Q: The target is the transketolase C-terminal domain-containing protein from a Treponema endosymbiont of Eucomonympha sp.

Target sequence: MYHESHPFSVGKSIEIKPCRDIAIFSMGSILPEVVSAALKLQERHINARVINVHTLKPIDKEAVIKAASETRILFSVEEHTVFGGLGGIIAEILAETGAGVKLKRIGLPDSFAAGYGSVQDVRRMNCLDSDSIFTVIYKSIEGEI

Starting binder: SRSEREAILEEERQFFYETIEFFDRLIEKAEEKGNKKKAKTVEEMKERFKEQFKKNYPELVEELSQ

Here is the predicted structure of the unmutated complex.
Amino acid sequence: MYHESHPFSVGKSIEIKPCRDIAIFSMGSILPEVVSAALKLQERHINARVINVHTLKPIDKEAVIKAASETRILFSVEEHTVFGGLGGIIAEILAETGAGVKLKRIGLPDSFAAGYGSVQDVRRMNCLDSDSIFTVIYKSIEGEI
Amino acid sequence: SRSEREAILEEERQFFYETIEFFDRLIEKAEEKGNKKKAKTVEEMKERFKEQFKKNYPELVEELSQ
């Protein structure tokens, strides 16, 4: 779970890349890996909307609803377990609004208090580097087409 | 509290500069390879990020304009 919120920036998110095929919600410092993955998807003619999320409480619900109505599949990417974090909140919004769009959540497995190496090492070990993110997204889209 | 707010602002400032450095490296790489379309796409992403970040954190606007 993201342990902090930004009370002065209520419901803020940033649509960094505006596209209509799929939408990727990114939270925190993982954004560069998400941007790199989106550029790789673009080379394969898959245009991904990229939305940077700064707050979970409150979440930018409008950005989620808009993406759900305009794209085929939603993805969430976070350096956190997918339970109770960004992906969990998006899933709750989709369920409450009845949106029929698929959500694939990308994040850390449940973890224990083991030491981690450098940020890049941890990302590769947990499949959160740009190549891994691209692969998960690309395979998810192939399953839908 | 004020000290909690200042810590949040410092984290966001670091995130901003790290993200801008990342965009600049991508733009430079794209320009080195002659990929004008990619460079333009990343430039547009960078500018959208800057505009919205400054809107979200007006306390940092003067600093981030330098």
């Amino acid at each position: 779970m993201y342990h902090e919120s930004h009370p002065f920036s209520v419901g803020k998110s940033i649509e960094i890349k505006p596209c209509r095929d799929i939408a990727i919600f990114s939270m925190g410092s993982i954004l560069p890996e998400v941007v790199s993955a989106a550029l790789k998807l673009q080379e394969r003619h898959i245009n991904a909307r990229v939305i940077n999320v700064h707050t979970l409480k409150p979440i930018d619900k409008e950005a989620v609803i808009k993406a759900a109505s305009e794209t085929r599949i939603l993805f969430s990417v976070e350096e956190h377990t997918v339970f109770g974090g960004l992906g969990g909140i998006i899933a709750e919004i989709l369920a409450e609004t009845g949106a029929g769009v698929k959500l694939k959540r990308i994040g850390l497995p449940d973890s224990f208090a083991a030491g981690y190496g450098s940020v890049q090492d941890v990302r590769r070990m947990n499949c959160l580097d740009s190549d891994s993110i691209f692969t998960v997204i690309y395979k998810s889209i192939e399953g839908e087409i | 509290s004020r000290s909690e707010r200042e810590a949040i602002l410092e984290e966001e400032r670091q995130f901003f500069y790290e993200t801008i450095e990342f965009f600049d490296r991508l733009i430079e790489k794209a320009e080195e390879k002659g990929n004008k379309k990619k460079a333009k796409t990343v430039e547009e992403m960078k500018e959208r990020f800057k505009e919205q970040f400054k809107k979200n954190y007006p306390e940092l606007v003067e600093e981030l304009s330098q």

A: All the structures and binding outcomes here are computed predictions, not measurements.

Q: What do F22L, K38N and F53T do to the starting design?

A: They make it a poorer predicted binder. The binder's Phe22 lies against target Pro32 and Val35, while the smaller leucine reaches only Pro32. Binder position 38 goes from grazing the target to packing on its Leu39 and hydrogen bonding to its Gln42 and Glu43. Position 53 barely meets target Ile14 either way. The new bonds may not repay the lost nonpolar contact.

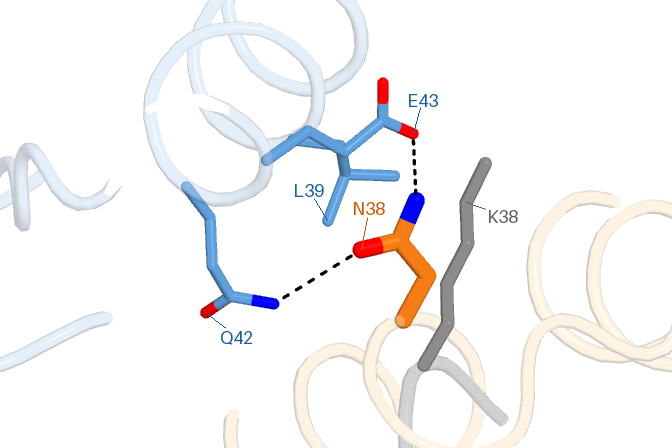
K38N beside target Leu39, Gln42 and Glu43, with the old side chain gray, the new one orange and the target's residues blue. In every panel, a dashed line is a polar contact in that particular model; the text goes by what most predictions agree on, which may be fewer bonds.

Q: Back on the starting design, how about K38E, R48D, Q52K and N56R?

A: That variant is far less likely to bind, by the model, and has no reliable placement. In the start, the binder's second helix sets Arg48 against target Ile16 and Pro18, Gln52 against Ile14, and Asn56 against Lys12. Aspartate probably offers too little carbon surface to replace Arg48, but all four edits alter charge and none can be singled out.

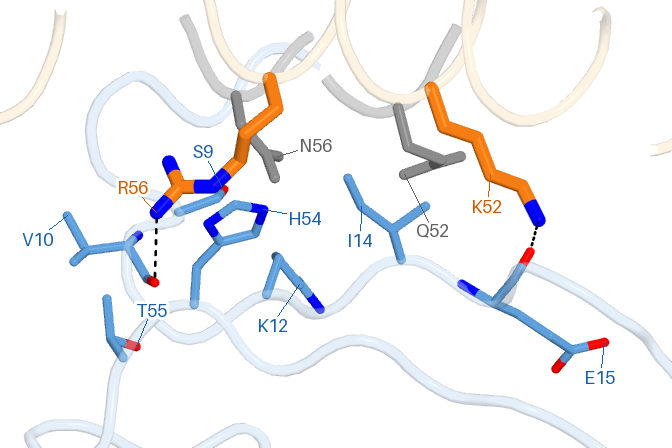
N56R and Q52K near target Lys12, Ile14, Glu15 and His54.

Q: And I8V, E11Q and F22V, in the first helix?

A: The result is a much poorer predicted binder, with no dependable pose. The binder's Glu11 has no lasting contact to lose, but its Ile8 rests on target Phe8 and its Phe22 on Pro32 and Val35. Valine shrinks both, which could leave those hydrophobic patches underfilled.

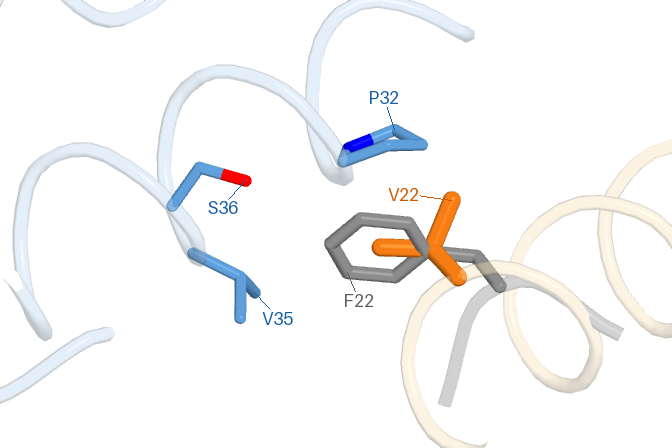
F22V near target Pro32, Val35 and Ser36.

Q: What comes of R5E, E12D, Q52L and Y57K?

A: By the model, binding becomes far less likely, and the pose is uncertain. Two edits affect the binder's hold on target His54, which takes a hydrogen bond from Glu12 and packs with Tyr57. Lysine cannot offer a flat ring there, which may matter, though the binder residues beside target Phe8 and Ile14 change too.

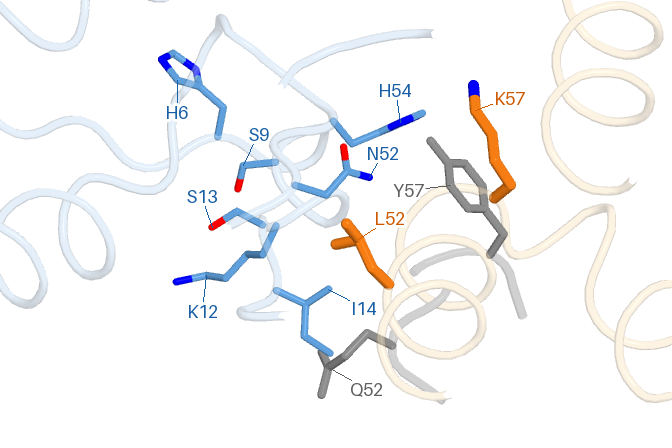
Q52L and Y57K near target Ser9, Ile14 and His54.

Q: Suppose the edits are I8Y, M45V and Q52Y.

A: This is a far poorer predicted binder that the model cannot place with confidence. The binder's Met45 spans target Ile16, Lys17, Val35 and Leu39, bridging a strand and a helix. Short, branched valine probably cannot do that. The tyrosines also add bulk where the binder meets target Phe8 and Ile14.

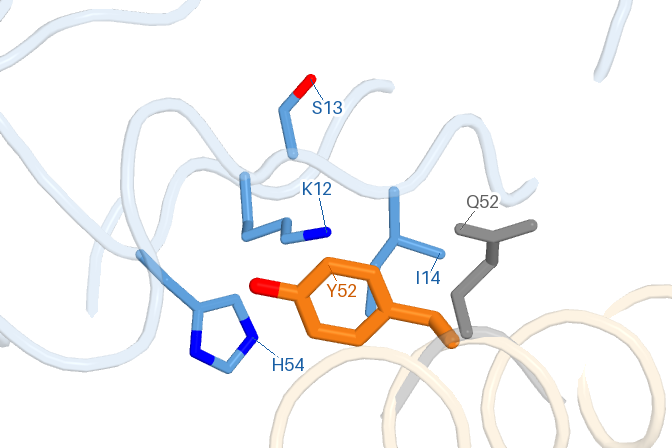
Q52Y, with the variant laid onto the earlier design's pose, near target Lys12, Ser13, Ile14 and His54.

Q: What if Q52Y comes with F22S and F53L?

A: The design is less likely to bind, by the model. Binder Tyr52 keeps glutamine's contact with target Ile14 and adds His54. However, binder Ser22 holds only target Pro32, giving up Val35, and Leu53 loses phenylalanine's light touch on Ile14. Removing two rings may cost more than adding one returns.

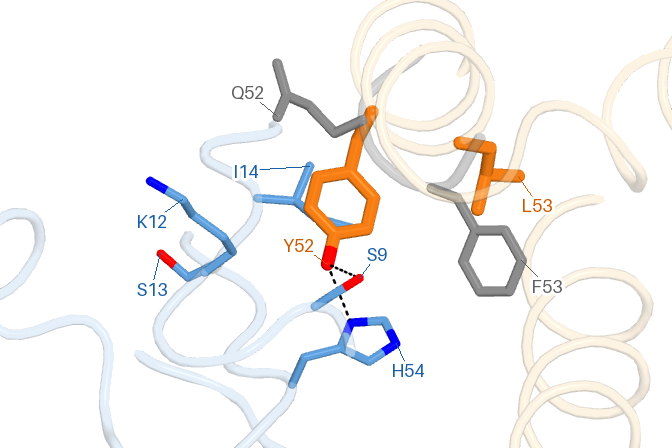
Q52Y and F53L near target Ser13, Ile14 and His54.

Q: How do E12M, K37R and Y57F fare?

A: They give a far better predicted binder, and all three carry forward as the running best. The binder's loop residue 57 still packs on target His54 and now reaches Phe8 as well. Binder Met12 only brushes His54, giving up glutamate's hydrogen bond, and position 37 stays clear of the target. Elsewhere, binder Leu9, Phe15 and Leu26 gain contacts with target Phe8, Asn52 and Leu39, respectively. Shedding a charge and a hydroxyl may let this end settle against the target's rings, though no edit is isolated.

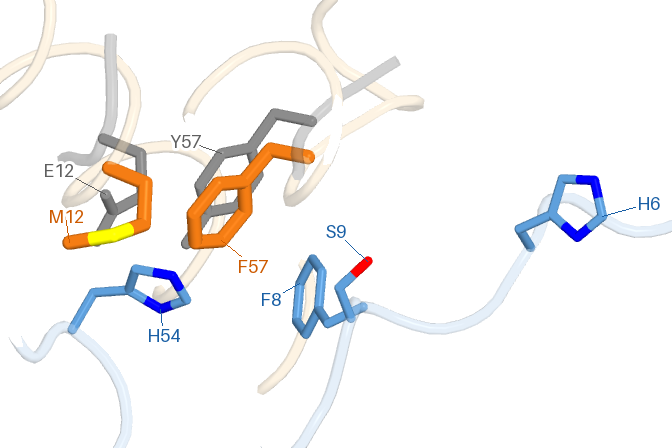
Y57F and E12M near target His6, Phe8, Ser9 and His54.

Q: On this running best, what do V42F, R48A, F49S and P58K do?

A: The variant is much less likely to bind, by the model, and lacks a trustworthy pose. Binder Arg48 and Phe49 together cover target Ile14, Ile16 and Pro18, and alanine and serine are probably too small for that job. Phenylalanine might also crowd the spot where binder Val42 meets target Leu39. Binder Pro58 has no steady contact, but could shape the start of the third helix.

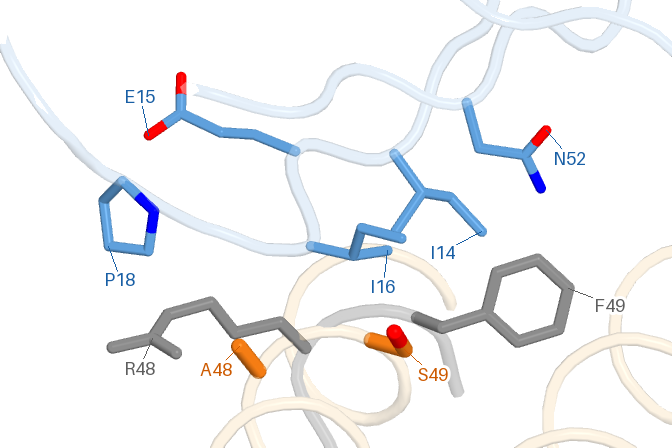
R48A and F49S near target Ile14, Ile16 and Pro18.

Q: What about F15K, T19A, N56F and F57S?

A: They yield a far poorer predicted binder with no settled placement. In the running best, binder Asn56 hydrogen bonds to target Ser9, His54 and the backbone of Ser13. A phenylalanine side chain cannot make such bonds. The binder also loses the Phe57 ring from target Phe8 and His54 and the Phe15 ring from Asn52, so several losses could contribute.

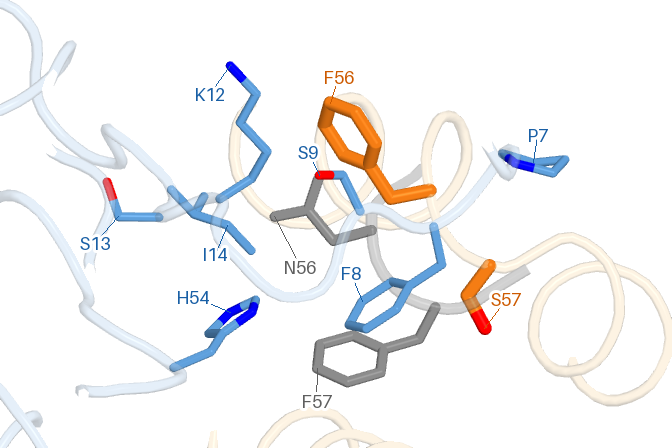
N56F and F57S near target Phe8, Ser9, Ser13 and His54.

Q: Where do R5F, R48F and K55R lead?

A: To a design far less likely to bind, by the model. Binder Phe48 keeps arginine's contacts with target Ile16 and Pro18 and adds Glu15. But binder Phe5 leaves target Phe8, where arginine packs, and position 55 loses a faint touch on Ser9. The contacts that binder Leu9, Phe15 and Leu26 gained earlier also vanish, suggesting that the first helix sits less well.

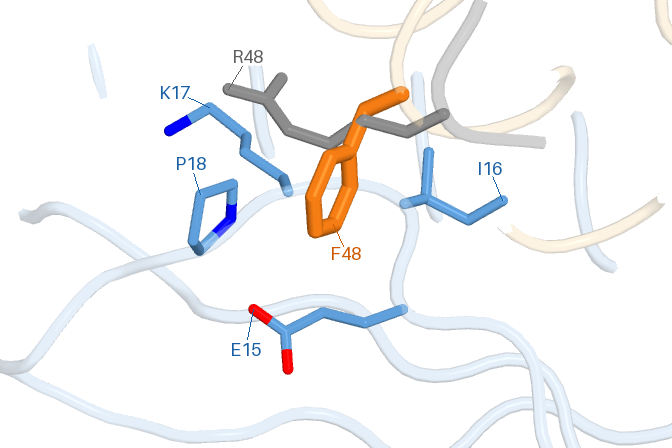
R48F beside target Glu15, Ile16, Lys17 and Pro18.

Q: How does the running best take F22L, V42L, F53V and F57G?

A: It becomes a much poorer predicted binder, and no pose is convincing. Three binder rings go at once: Phe22 from target Pro32 and Val35, Phe53 from Ile14, and Phe57 from Phe8 and His54. A slightly larger residue facing target Leu39 is unlikely to replace so much packing.

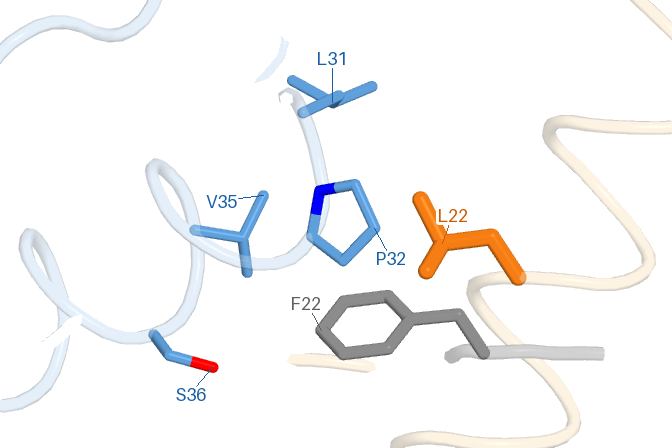
F22L near target Leu31, Pro32, Val35 and Ser36.

Q: And with L9M, F15Y, F49R and N56G?

A: Binding is far less likely, by the model, which finds no firm arrangement. Binder Arg49 would bring a charge to the site on target Ile14 and Ile16, and Gly56 has no side chain to hydrogen bond with. Either could hurt, and they mask the effect of the milder swaps facing target Phe8 and Asn52.

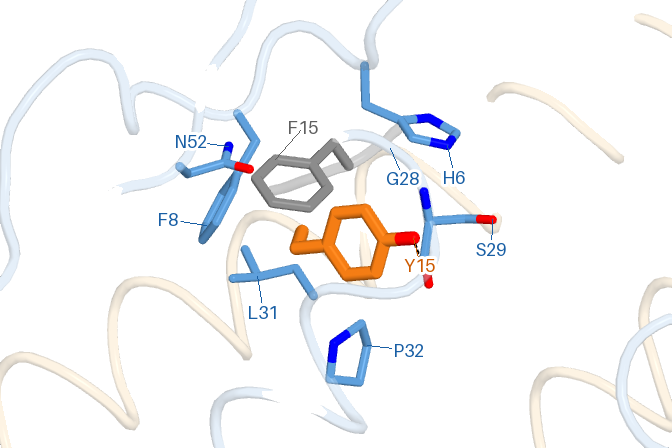
F15Y near target Gly28, Ser29, Leu31 and Asn52.

Q: What happens with F15N, E28R and N35D?

A: The design is a far poorer predicted binder. Binder Asn15 loses phenylalanine's packing on target Asn52, while binder positions 28 and 35 have no steady contact before or after. Binder Leu26 also slips off target Leu39, and Asn56 loses its hydrogen bond to His54. The lost ring may contribute, but so may the altered charges.

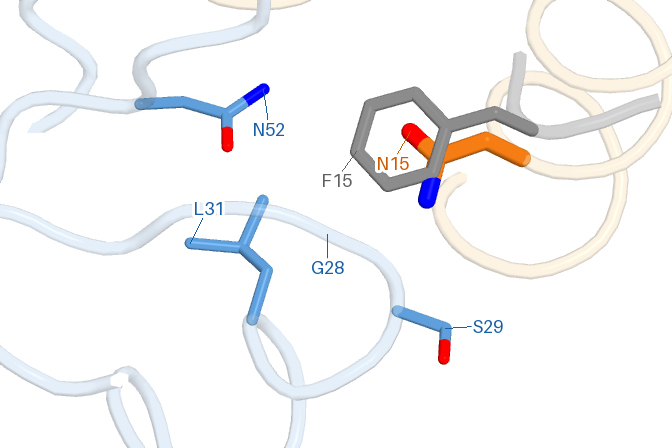
F15N near target Gly28, Ser29, Leu31 and Asn52.

Q: What is the effect of M12Q, F15E, E47R and K55E?

A: The variant is about as likely to bind, by the model, so the running best stays. Binder Gln12 packs on target His54 and hydrogen bonds to it, where methionine only grazes it. Binder Glu15 rests on target Gly28 instead of Asn52, and positions 47 and 55 make no steady contact. The ring at binder position 15 is therefore dispensable here, perhaps because Gln12 compensates.

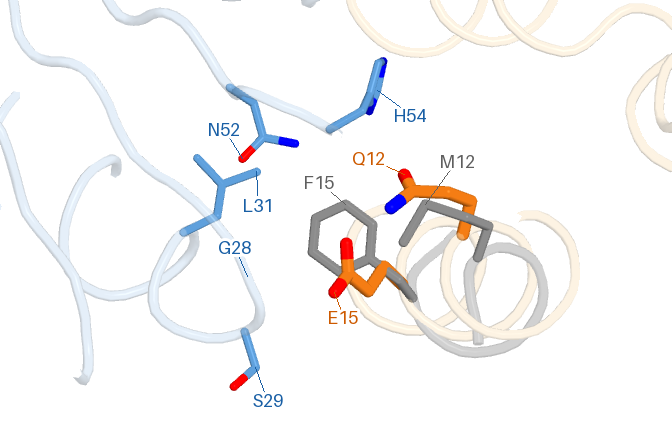
F15E and M12Q near target Gly28, Asn52 and His54.

Q: And F15E alongside K38R and E43K?

A: That combination is a poorer predicted binder. Binder Arg38 improves on lysine's slight contact, packing on target Leu39 and forming a salt bridge with target Glu43. The binder's own residue 43 stays out of contact. This time binder Glu15 finds no partner, and Asn56 loses hold of target His54, which may outweigh the salt bridge.

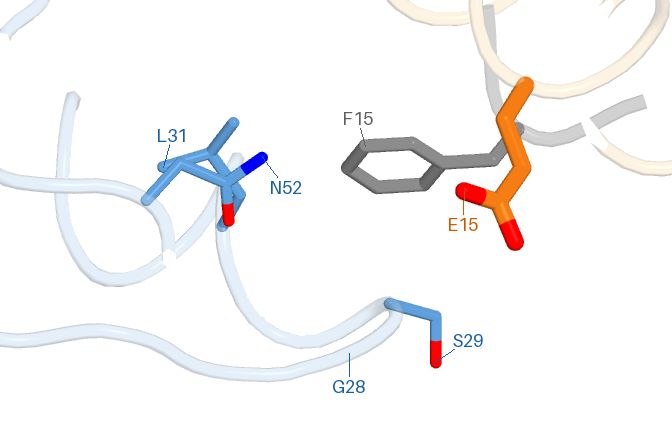
F15E near target Gly28, Ser29, Leu31 and Asn52.

Q: How do R5Q, F22W, F49W and F57Y turn out?

A: By the model, this design is much less likely to bind. Binder Gln5 still meets target Phe8, and Trp49 keeps Ile14 and Ile16 while adding a hydrogen bond to Asn52. But binder Trp22 shifts toward target Gly28, Ser29 and Leu31, abandoning Val35, and Tyr57 leaves Phe8 and His54. The larger rings may push the binder out of position.

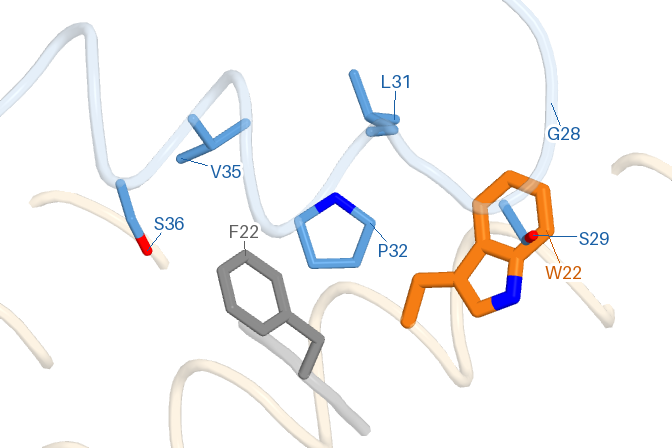
F22W near target Gly28, Ser29, Leu31, Pro32 and Val35.

Q: What do V42I, Q52Y and N56A bring?

A: A far poorer predicted binder. Binder position 42 packs on target Leu39 as before. Binder Tyr52 stays on target Ile14 but drops glutamine's hydrogen bond to the Glu15 backbone. Of asparagine's network, binder Ala56 retains only a backbone-to-backbone bond with target Ser9. This suggests that the two amide side chains help locate the second helix.

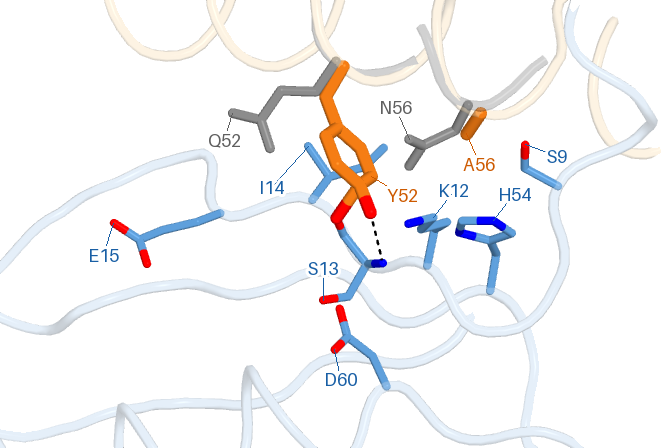
N56A and Q52Y near target Ser9, Ser13, Ile14, Glu15 and His54.

Q: What about T19I, E31K, K36T and E43K?

A: They make a better predicted binder, and all four join the running best. Binder Thr19 hardly reaches target Leu31, whereas isoleucine packs on both Leu31 and Pro32. The other three binder positions have no steady contact before or after. Filling that nonpolar patch is the likeliest explanation, though the changes in charge could also contribute.

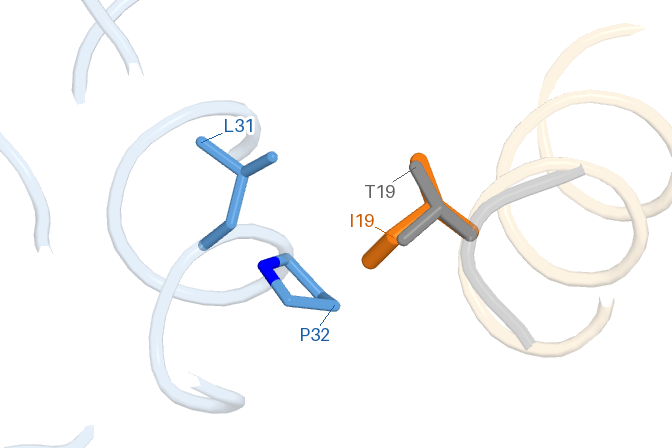
T19I beside target Leu31 and Pro32.

Q: Which design is best overall?

A: The one carrying E12M, T19I, E31K, K36T, K37R, E43K and Y57F. It is a far better predicted binder than the start, with a confidently modelled interface.

Its sequence: SRSEREAILEEMRQFFYEIIEFFDRLIEKAKEKGNTRKAKTVKEMKERFKEQFKKNFPELVEELSQ

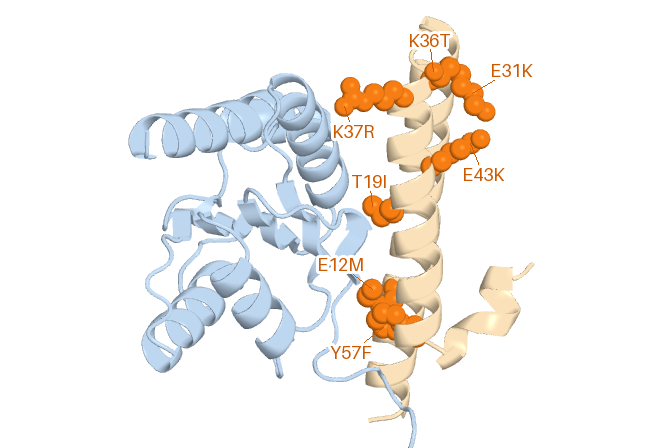
The whole final complex, with the target pale blue, the binder pale orange and the side chains that differ from the start as orange spheres.

Q: So what does this target want from a binder?

A: The predictions favor broad nonpolar coverage. Binder Ile19, Phe22, Phe23 and Leu26 line the target helix from Leu31 to Leu39. Long, flexible Met45 bridges that helix and the neighboring strand, where binder Arg48, Phe49 and Phe53 cover target Ile14, Ile16 and Pro18. Target Phe8 is met by binder Arg5, Ile8, Leu9 and Phe57, whose ring also lies against His54.

They also favor amides at binder positions 52 and 56, which hydrogen bond to the target's backbone and, for Asn56, to His54. Binder positions 12 and 15 seem more tolerant, at least when changed together.

Since the edits come in groups, the cautions are inferences. Avoid shrinking the binder's main packing residues, enlarging Phe22, Phe49 and Phe57 together, or replacing those amides. Extra polar contacts from binder position 38 do not appear to make up for losses elsewhere.